Q: How does an antibody grip a site made largely of loops, where oily side chains sit among polar and charged ones? The target is the H/ACA RNA-protein complex protein Gar1, from a Candidatus Bathyarchaeota archaeon.

Target: MLRRLGRALHISRNRRLILRIDPDSEAPMLGETVFDSNLNPVGVVEDIFGPVVSPYAAIRARAGDASASIGKPLYAMRGTGKSI

Starting Fv: VH: EVQLVESGGGLVQPGGSLRLSCAASGFTFSDHFLSWVRQAPGKGLEWVSVITLEGNGYYADSVKGRFTISRHNSKNTLYLQMNSLRAEDTAVYYCARMEDDQNVWGQGTTVTVSS VL: DIVMTQSPSFLSASVGDRVTITCRASQGIKRNLAWYQQKPGKAPKLLIYAASTLQSGVPSRFSGSGSGTEFTLTISSLQPEDFATYYCQQGLDPLQATFGQGTKLEIK

A: It has to cover the oily groups while finding partners for the polar ones it buries. All structures and outcomes here are computed predictions, not measurements. Numbering runs sequentially along each chain. HC and LC mark the antibody's heavy and light chains, and unmarked residues belong to Gar1.

Q: The first trial is HC L34M, in CDR-H1. What happens?

A: The start has no reliable placement on Gar1, so the leucine has no contacts to describe. The variant ranks about level. It also lacks a settled pose, and the edit is dropped.

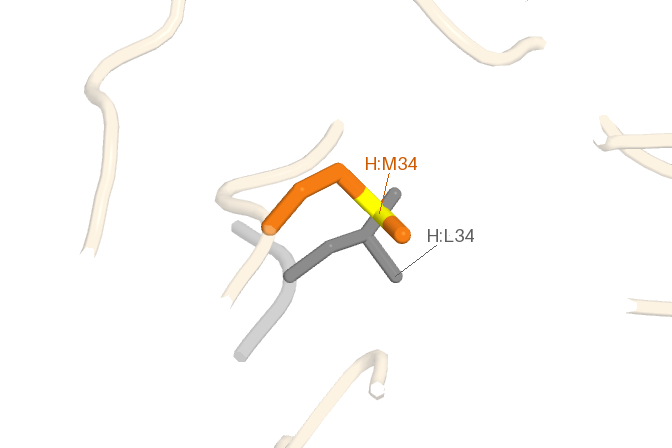
HC L34M, with no target residue near enough to draw; close-ups show old side chains gray, new ones orange and target residues blue. Only one of the repeated predictions is pictured each time, with dashes for its possible hydrogen bonds; the description keeps to bonds found in a majority of the models.

Q: What about HC T52S, in CDR-H2?

A: The threonine likewise has no assignable contacts. This is a large predicted gain and becomes the best design so far. A pose emerges, with serine lying against N38 and hydrogen bonding to it. Threonine's extra methyl may obstruct that fit.

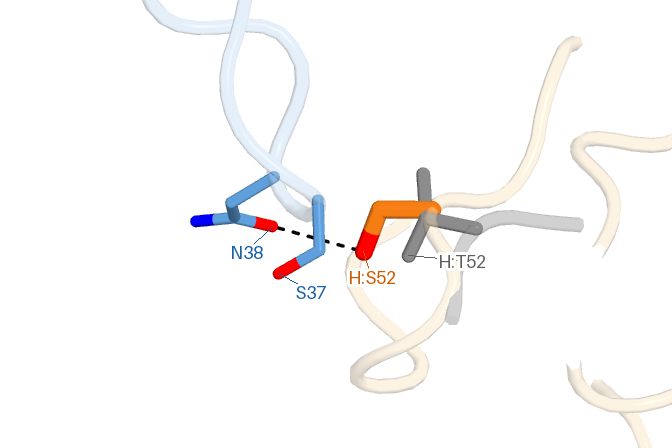
HC T52S beside target S37 and N38.

Q: And LC R31Q, in CDR-L1?

A: The arginine rests on G79, and their backbones share a hydrogen bond. The variant ranks lower and is set aside. Glutamine only grazes G79 and the bond disappears, suggesting that the side chain helps position the backbone.

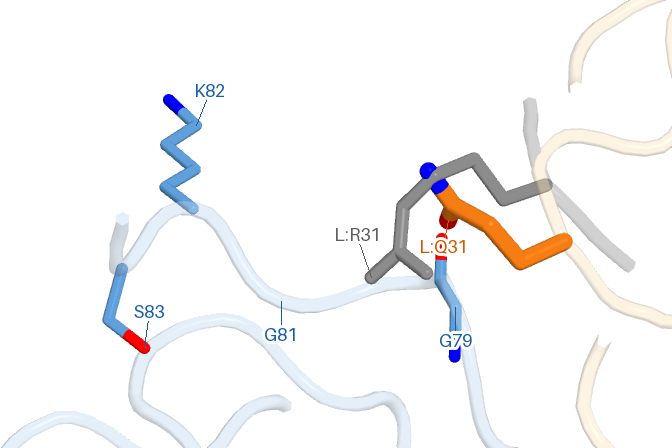
LC R31Q with target G79, G81, K82 and S83.

Q: How does HC S52Y fare?

A: It replaces the serine bonded to N38, and is predicted to bind far worse. No dependable pose remains, perhaps because a rigid ring cannot fit so close to the target loop.

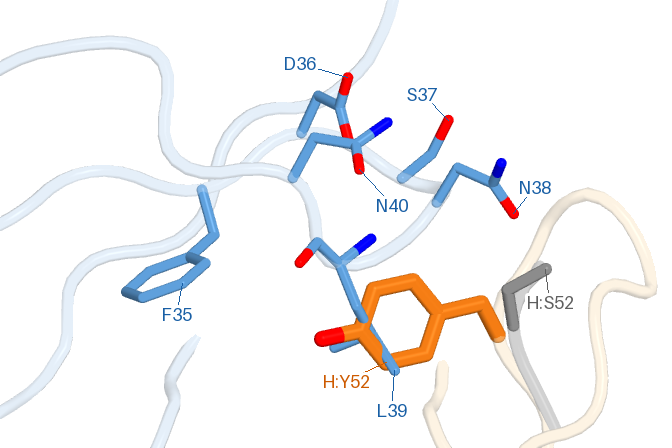
HC S52Y laid onto the earlier pose, against target F35 through N40.

Q: What of its neighbour, with HC L53K?

A: The leucine contacts S37 and Y75, and bonds backbone to backbone with S37. Lysine brings a large predicted loss. The antibody no longer docks convincingly, plausibly because a charge suits the Y75 ring less than a hydrocarbon does.

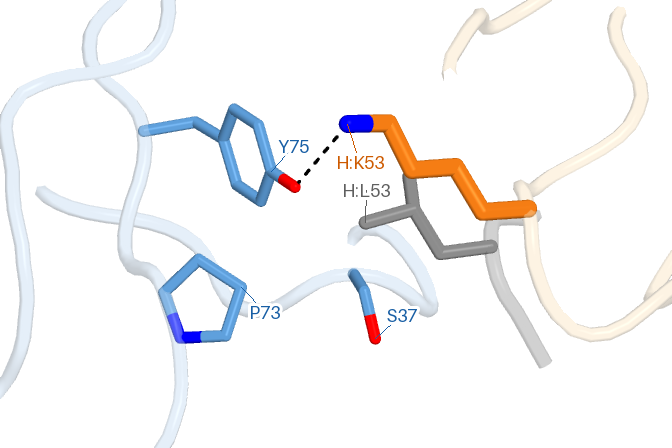
HC L53K near target S37, P73 and Y75.

Q: What comes of HC S52T + HC E99Y + HC D100Y?

A: The serine holds N38. In CDR-H3, HC E99 brushes M1 and L2, while HC D100 touches M1 and forms a salt bridge with R78. The combination ranks far lower. Its placement is uncertain; restoring threonine could be enough to explain that, but the tyrosines' effects cannot be separated.

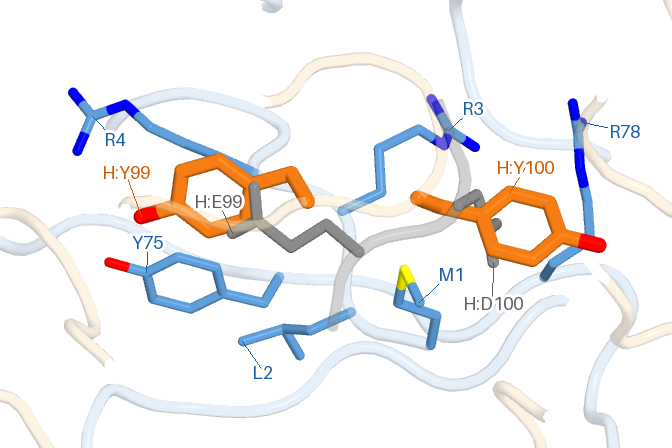
HC E99Y + HC D100Y with target M1 through R4, Y75 and R78.

Q: And HC L53H?

A: This again replaces the leucine on S37 and Y75, and predicted binding is far worse. No clear pose survives. Together with lysine, histidine suggests that polar side chains suit this spot poorly. HC T52S remains the only edit kept.

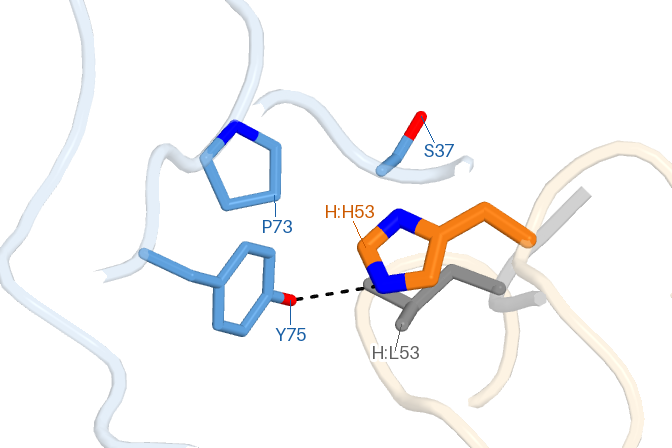
HC L53H near target S37, P73 and Y75.

Q: What does LC K30Y + LC D93N + LC L95K do?

A: LC K30 lies on T80. In CDR-L3, LC D93 has no lasting contact and LC L95 touches L39. The set ranks higher, and all three edits carry forward. LC K95 still meets L39 and adds a hydrogen bond to N40, as suits a hydrocarbon stem with a polar tip. LC Y30 only skims G79 and T80, and LC N93 stays unengaged. R78 loses its salt bridge to HC D100 but bonds to LC Y49. No single edit can take the credit.

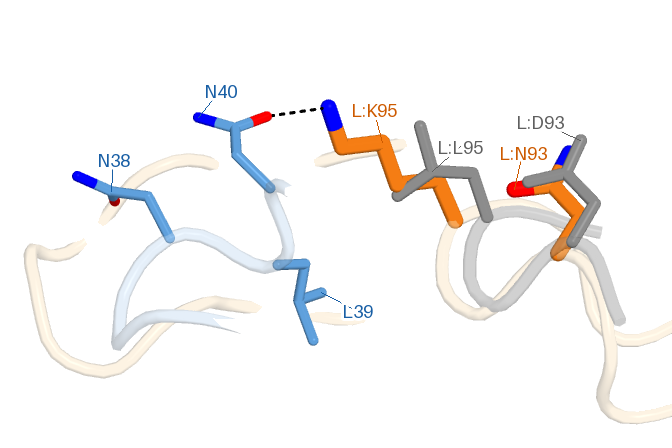
LC L95K + LC D93N with target N38, L39 and N40.

Q: How about HC S52R + LC Y30L + LC N32T?

A: The serine bonds to N38, the tyrosine skims G79 and T80, and the asparagine rests on M77. The ranking hardly moves, so none is kept. Arginine lies against N38, leucine against T80, and threonine against M77 and G79, while HC E54 loses its links to S37, N38 and K72. Gains and losses may cancel. Size alone evidently does not govern HC position 52, since a flexible arginine is tolerated in this company.

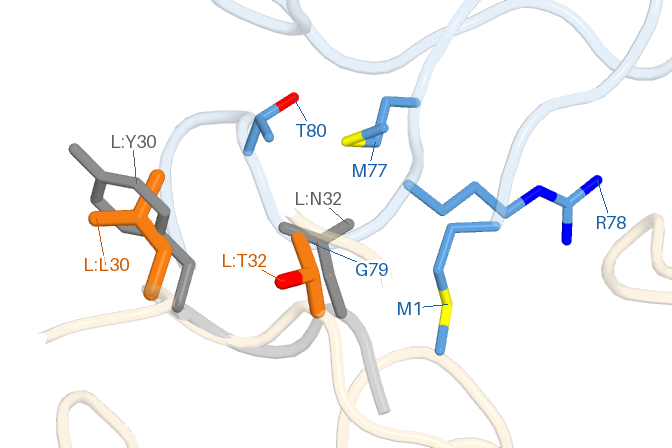
LC N32T + LC Y30L with target M1 and M77 through T80.

Q: What happens with HC Y58L, in CDR-H2?

A: The tyrosine covers L39 and hydrogen bonds to the N38 backbone. The predicted loss is large. Leucine still reaches L39 but has no hydroxyl for that bond, which probably matters. The HC E54 bridge to K72 and the LC Y49 bond to R78 also go, although HC D100 regains R78.

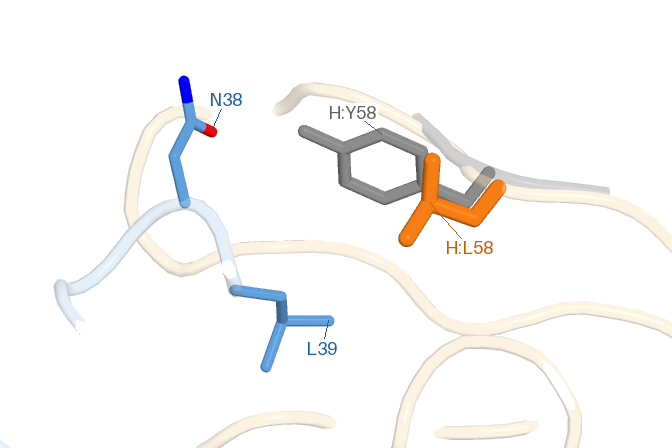
HC Y58L beside target N38 and L39.

Q: And HC V50Y, in the same loop?

A: The valine sits against L39. Tyrosine ranks far lower. The model cannot place this variant with confidence, possibly because the ring takes up room that L39 needs.

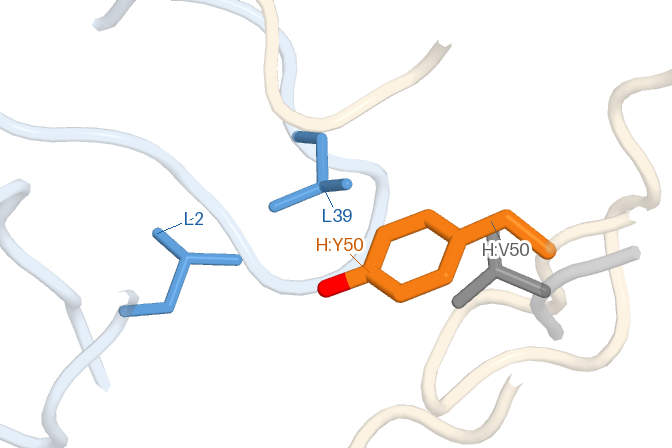
HC V50Y with target L2 and L39.

Q: What about HC S52F + HC L53F + LC Y30H?

A: The serine holds N38, the leucine meets S37, P73 and Y75, and the tyrosine brushes G79 and T80. This variant is predicted to bind far worse. It has no settled pose. A ring at HC position 52 echoes the earlier tyrosine, though the other edits may contribute.

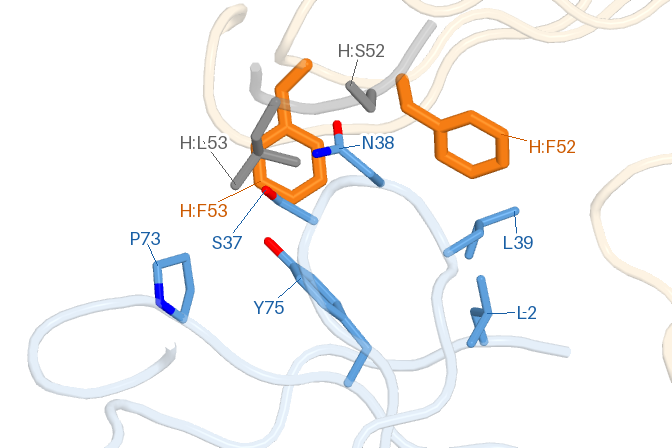
HC S52F + HC L53F with target L2, S37 through L39, P73 and Y75.

Q: How does HC L53I + HC Y58R + LC G91N fare?

A: The leucine has those same contacts, the tyrosine holds N38 and L39, and the glycine, in CDR-L3, just reaches M1 and M77. The result is a predicted loss. Isoleucine keeps S37 and Y75, and asparagine bonds to the M1 backbone, but arginine only grazes N38 and N40. Given HC Y58L, losing the tyrosine is a likely cause, though it is not isolated here.

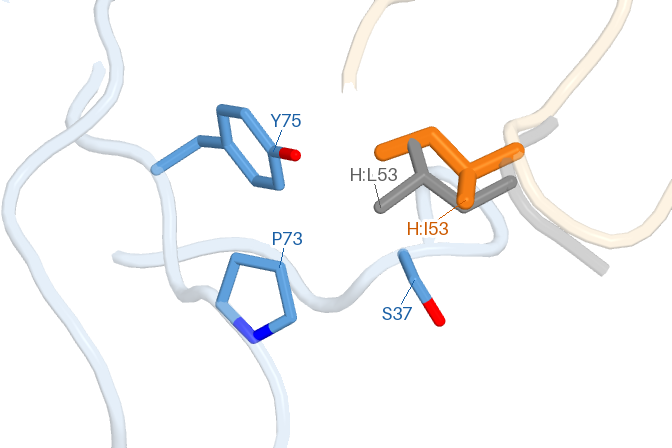
HC L53I near target S37, P73 and Y75.

Q: And HC V50F + HC E54H + LC N32T?

A: The valine touches L39, the glutamate bonds to S37 and pairs with K72, and the asparagine meets M77. The trio ranks far lower, leaving the best design so far unchanged. With no trustworthy pose, crowding at L39 and the removed negative charge are only suspects.

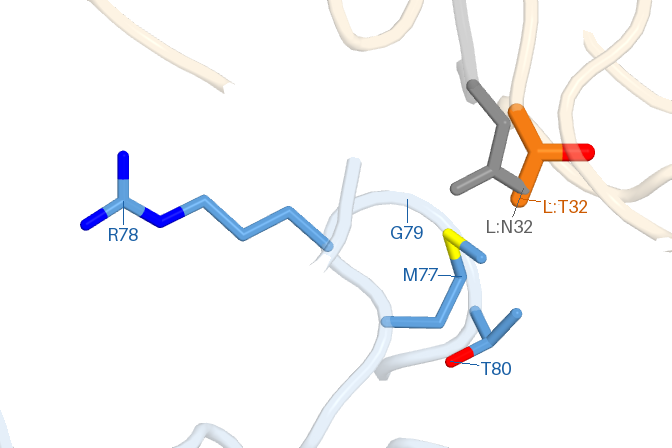
LC N32T with target M77 through T80.

Q: What does LC N32V do alone?

A: The asparagine, in CDR-L1, rests on M77. Valine gives a predicted gain and is kept. It contacts M1, M77 and G79, and a compact nonpolar group probably suits the two methionines better than an amide. Elsewhere, HC N56 and HC Y58 add contacts with N38, and LC R31 bonds to the G81 backbone.

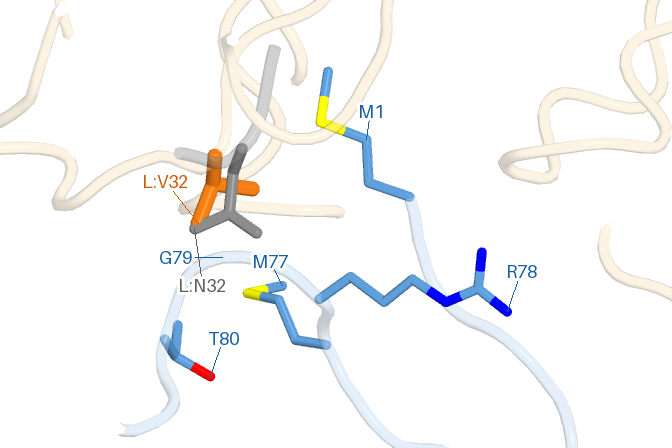
LC N32V with target M1 and M77 through T80.

Q: What about LC Q55H, in CDR-L2?

A: The glutamine has no persistent contact with Gar1. Predicted binding is essentially unchanged, and the edit is dropped. Histidine makes no lasting contact either, and the LC Y49 bond to R78 disappears at little apparent cost.

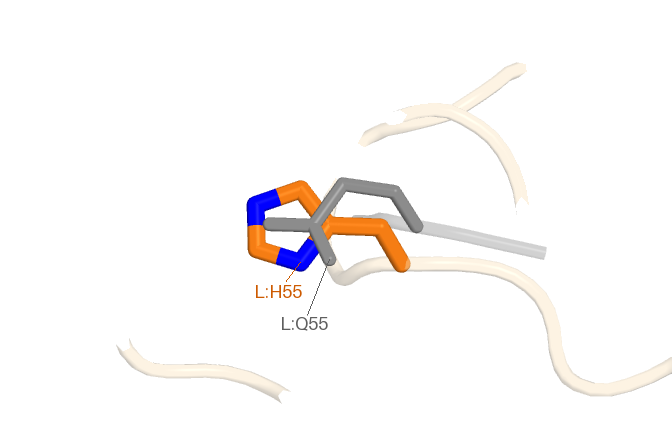
LC Q55H, with no target residue near enough to draw.

Q: Which design ranks highest overall?

A: The one carrying HC T52S + LC K30Y + LC N32V + LC D93N + LC L95K. It is predicted to bind far better than the start, with a confidently modelled interface.

Final Fv: VH: EVQLVESGGGLVQPGGSLRLSCAASGFTFSDHFLSWVRQAPGKGLEWVSVISLEGNGYYADSVKGRFTISRHNSKNTLYLQMNSLRAEDTAVYYCARMEDDQNVWGQGTTVTVSS VL: DIVMTQSPSFLSASVGDRVTITCRASQGIYRVLAWYQQKPGKAPKLLIYAASTLQSGVPSRFSGSGSGTEFTLTISSLQPEDFATYYCQQGLNPKQATFGQGTKLEIK

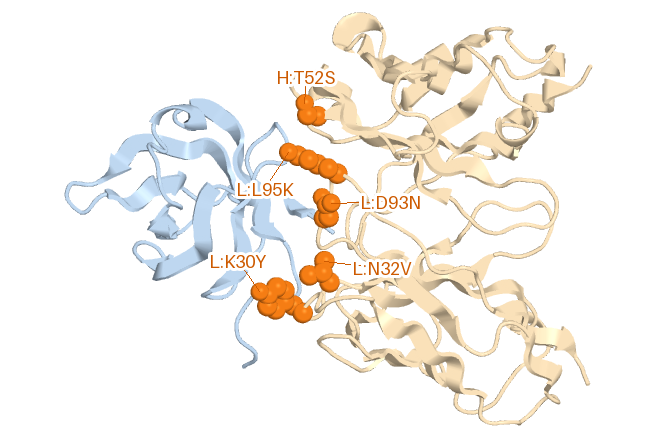
The final complex, with Gar1 pale blue, the antibody pale orange and side chains that differ from the start as orange spheres.

Q: So what does this target want from a binder?

A: The predictions favor a close fit between CDR-H2 and the loop from S37 to L39. That means HC S52 bonding to N38, a compact HC V50 beside L39, a nonpolar HC L53 on Y75, and HC Y58 offering both ring and hydroxyl. HC F33 adds hydrophobic cover, while HC D31 and HC E54 pair with R4 and K72, though no trial isolates these three.

On the light chain, they favor LC R31 along G79 and G81, and a small hydrophobic LC V32 against M1 and M77. LC K95 reaches L39 and N40, but its support comes only from a combined edit. They disfavor aromatic rings at HC positions 50 and 52, threonine at HC 52, lysine or histidine at HC 53, and giving up the tyrosine at HC 58.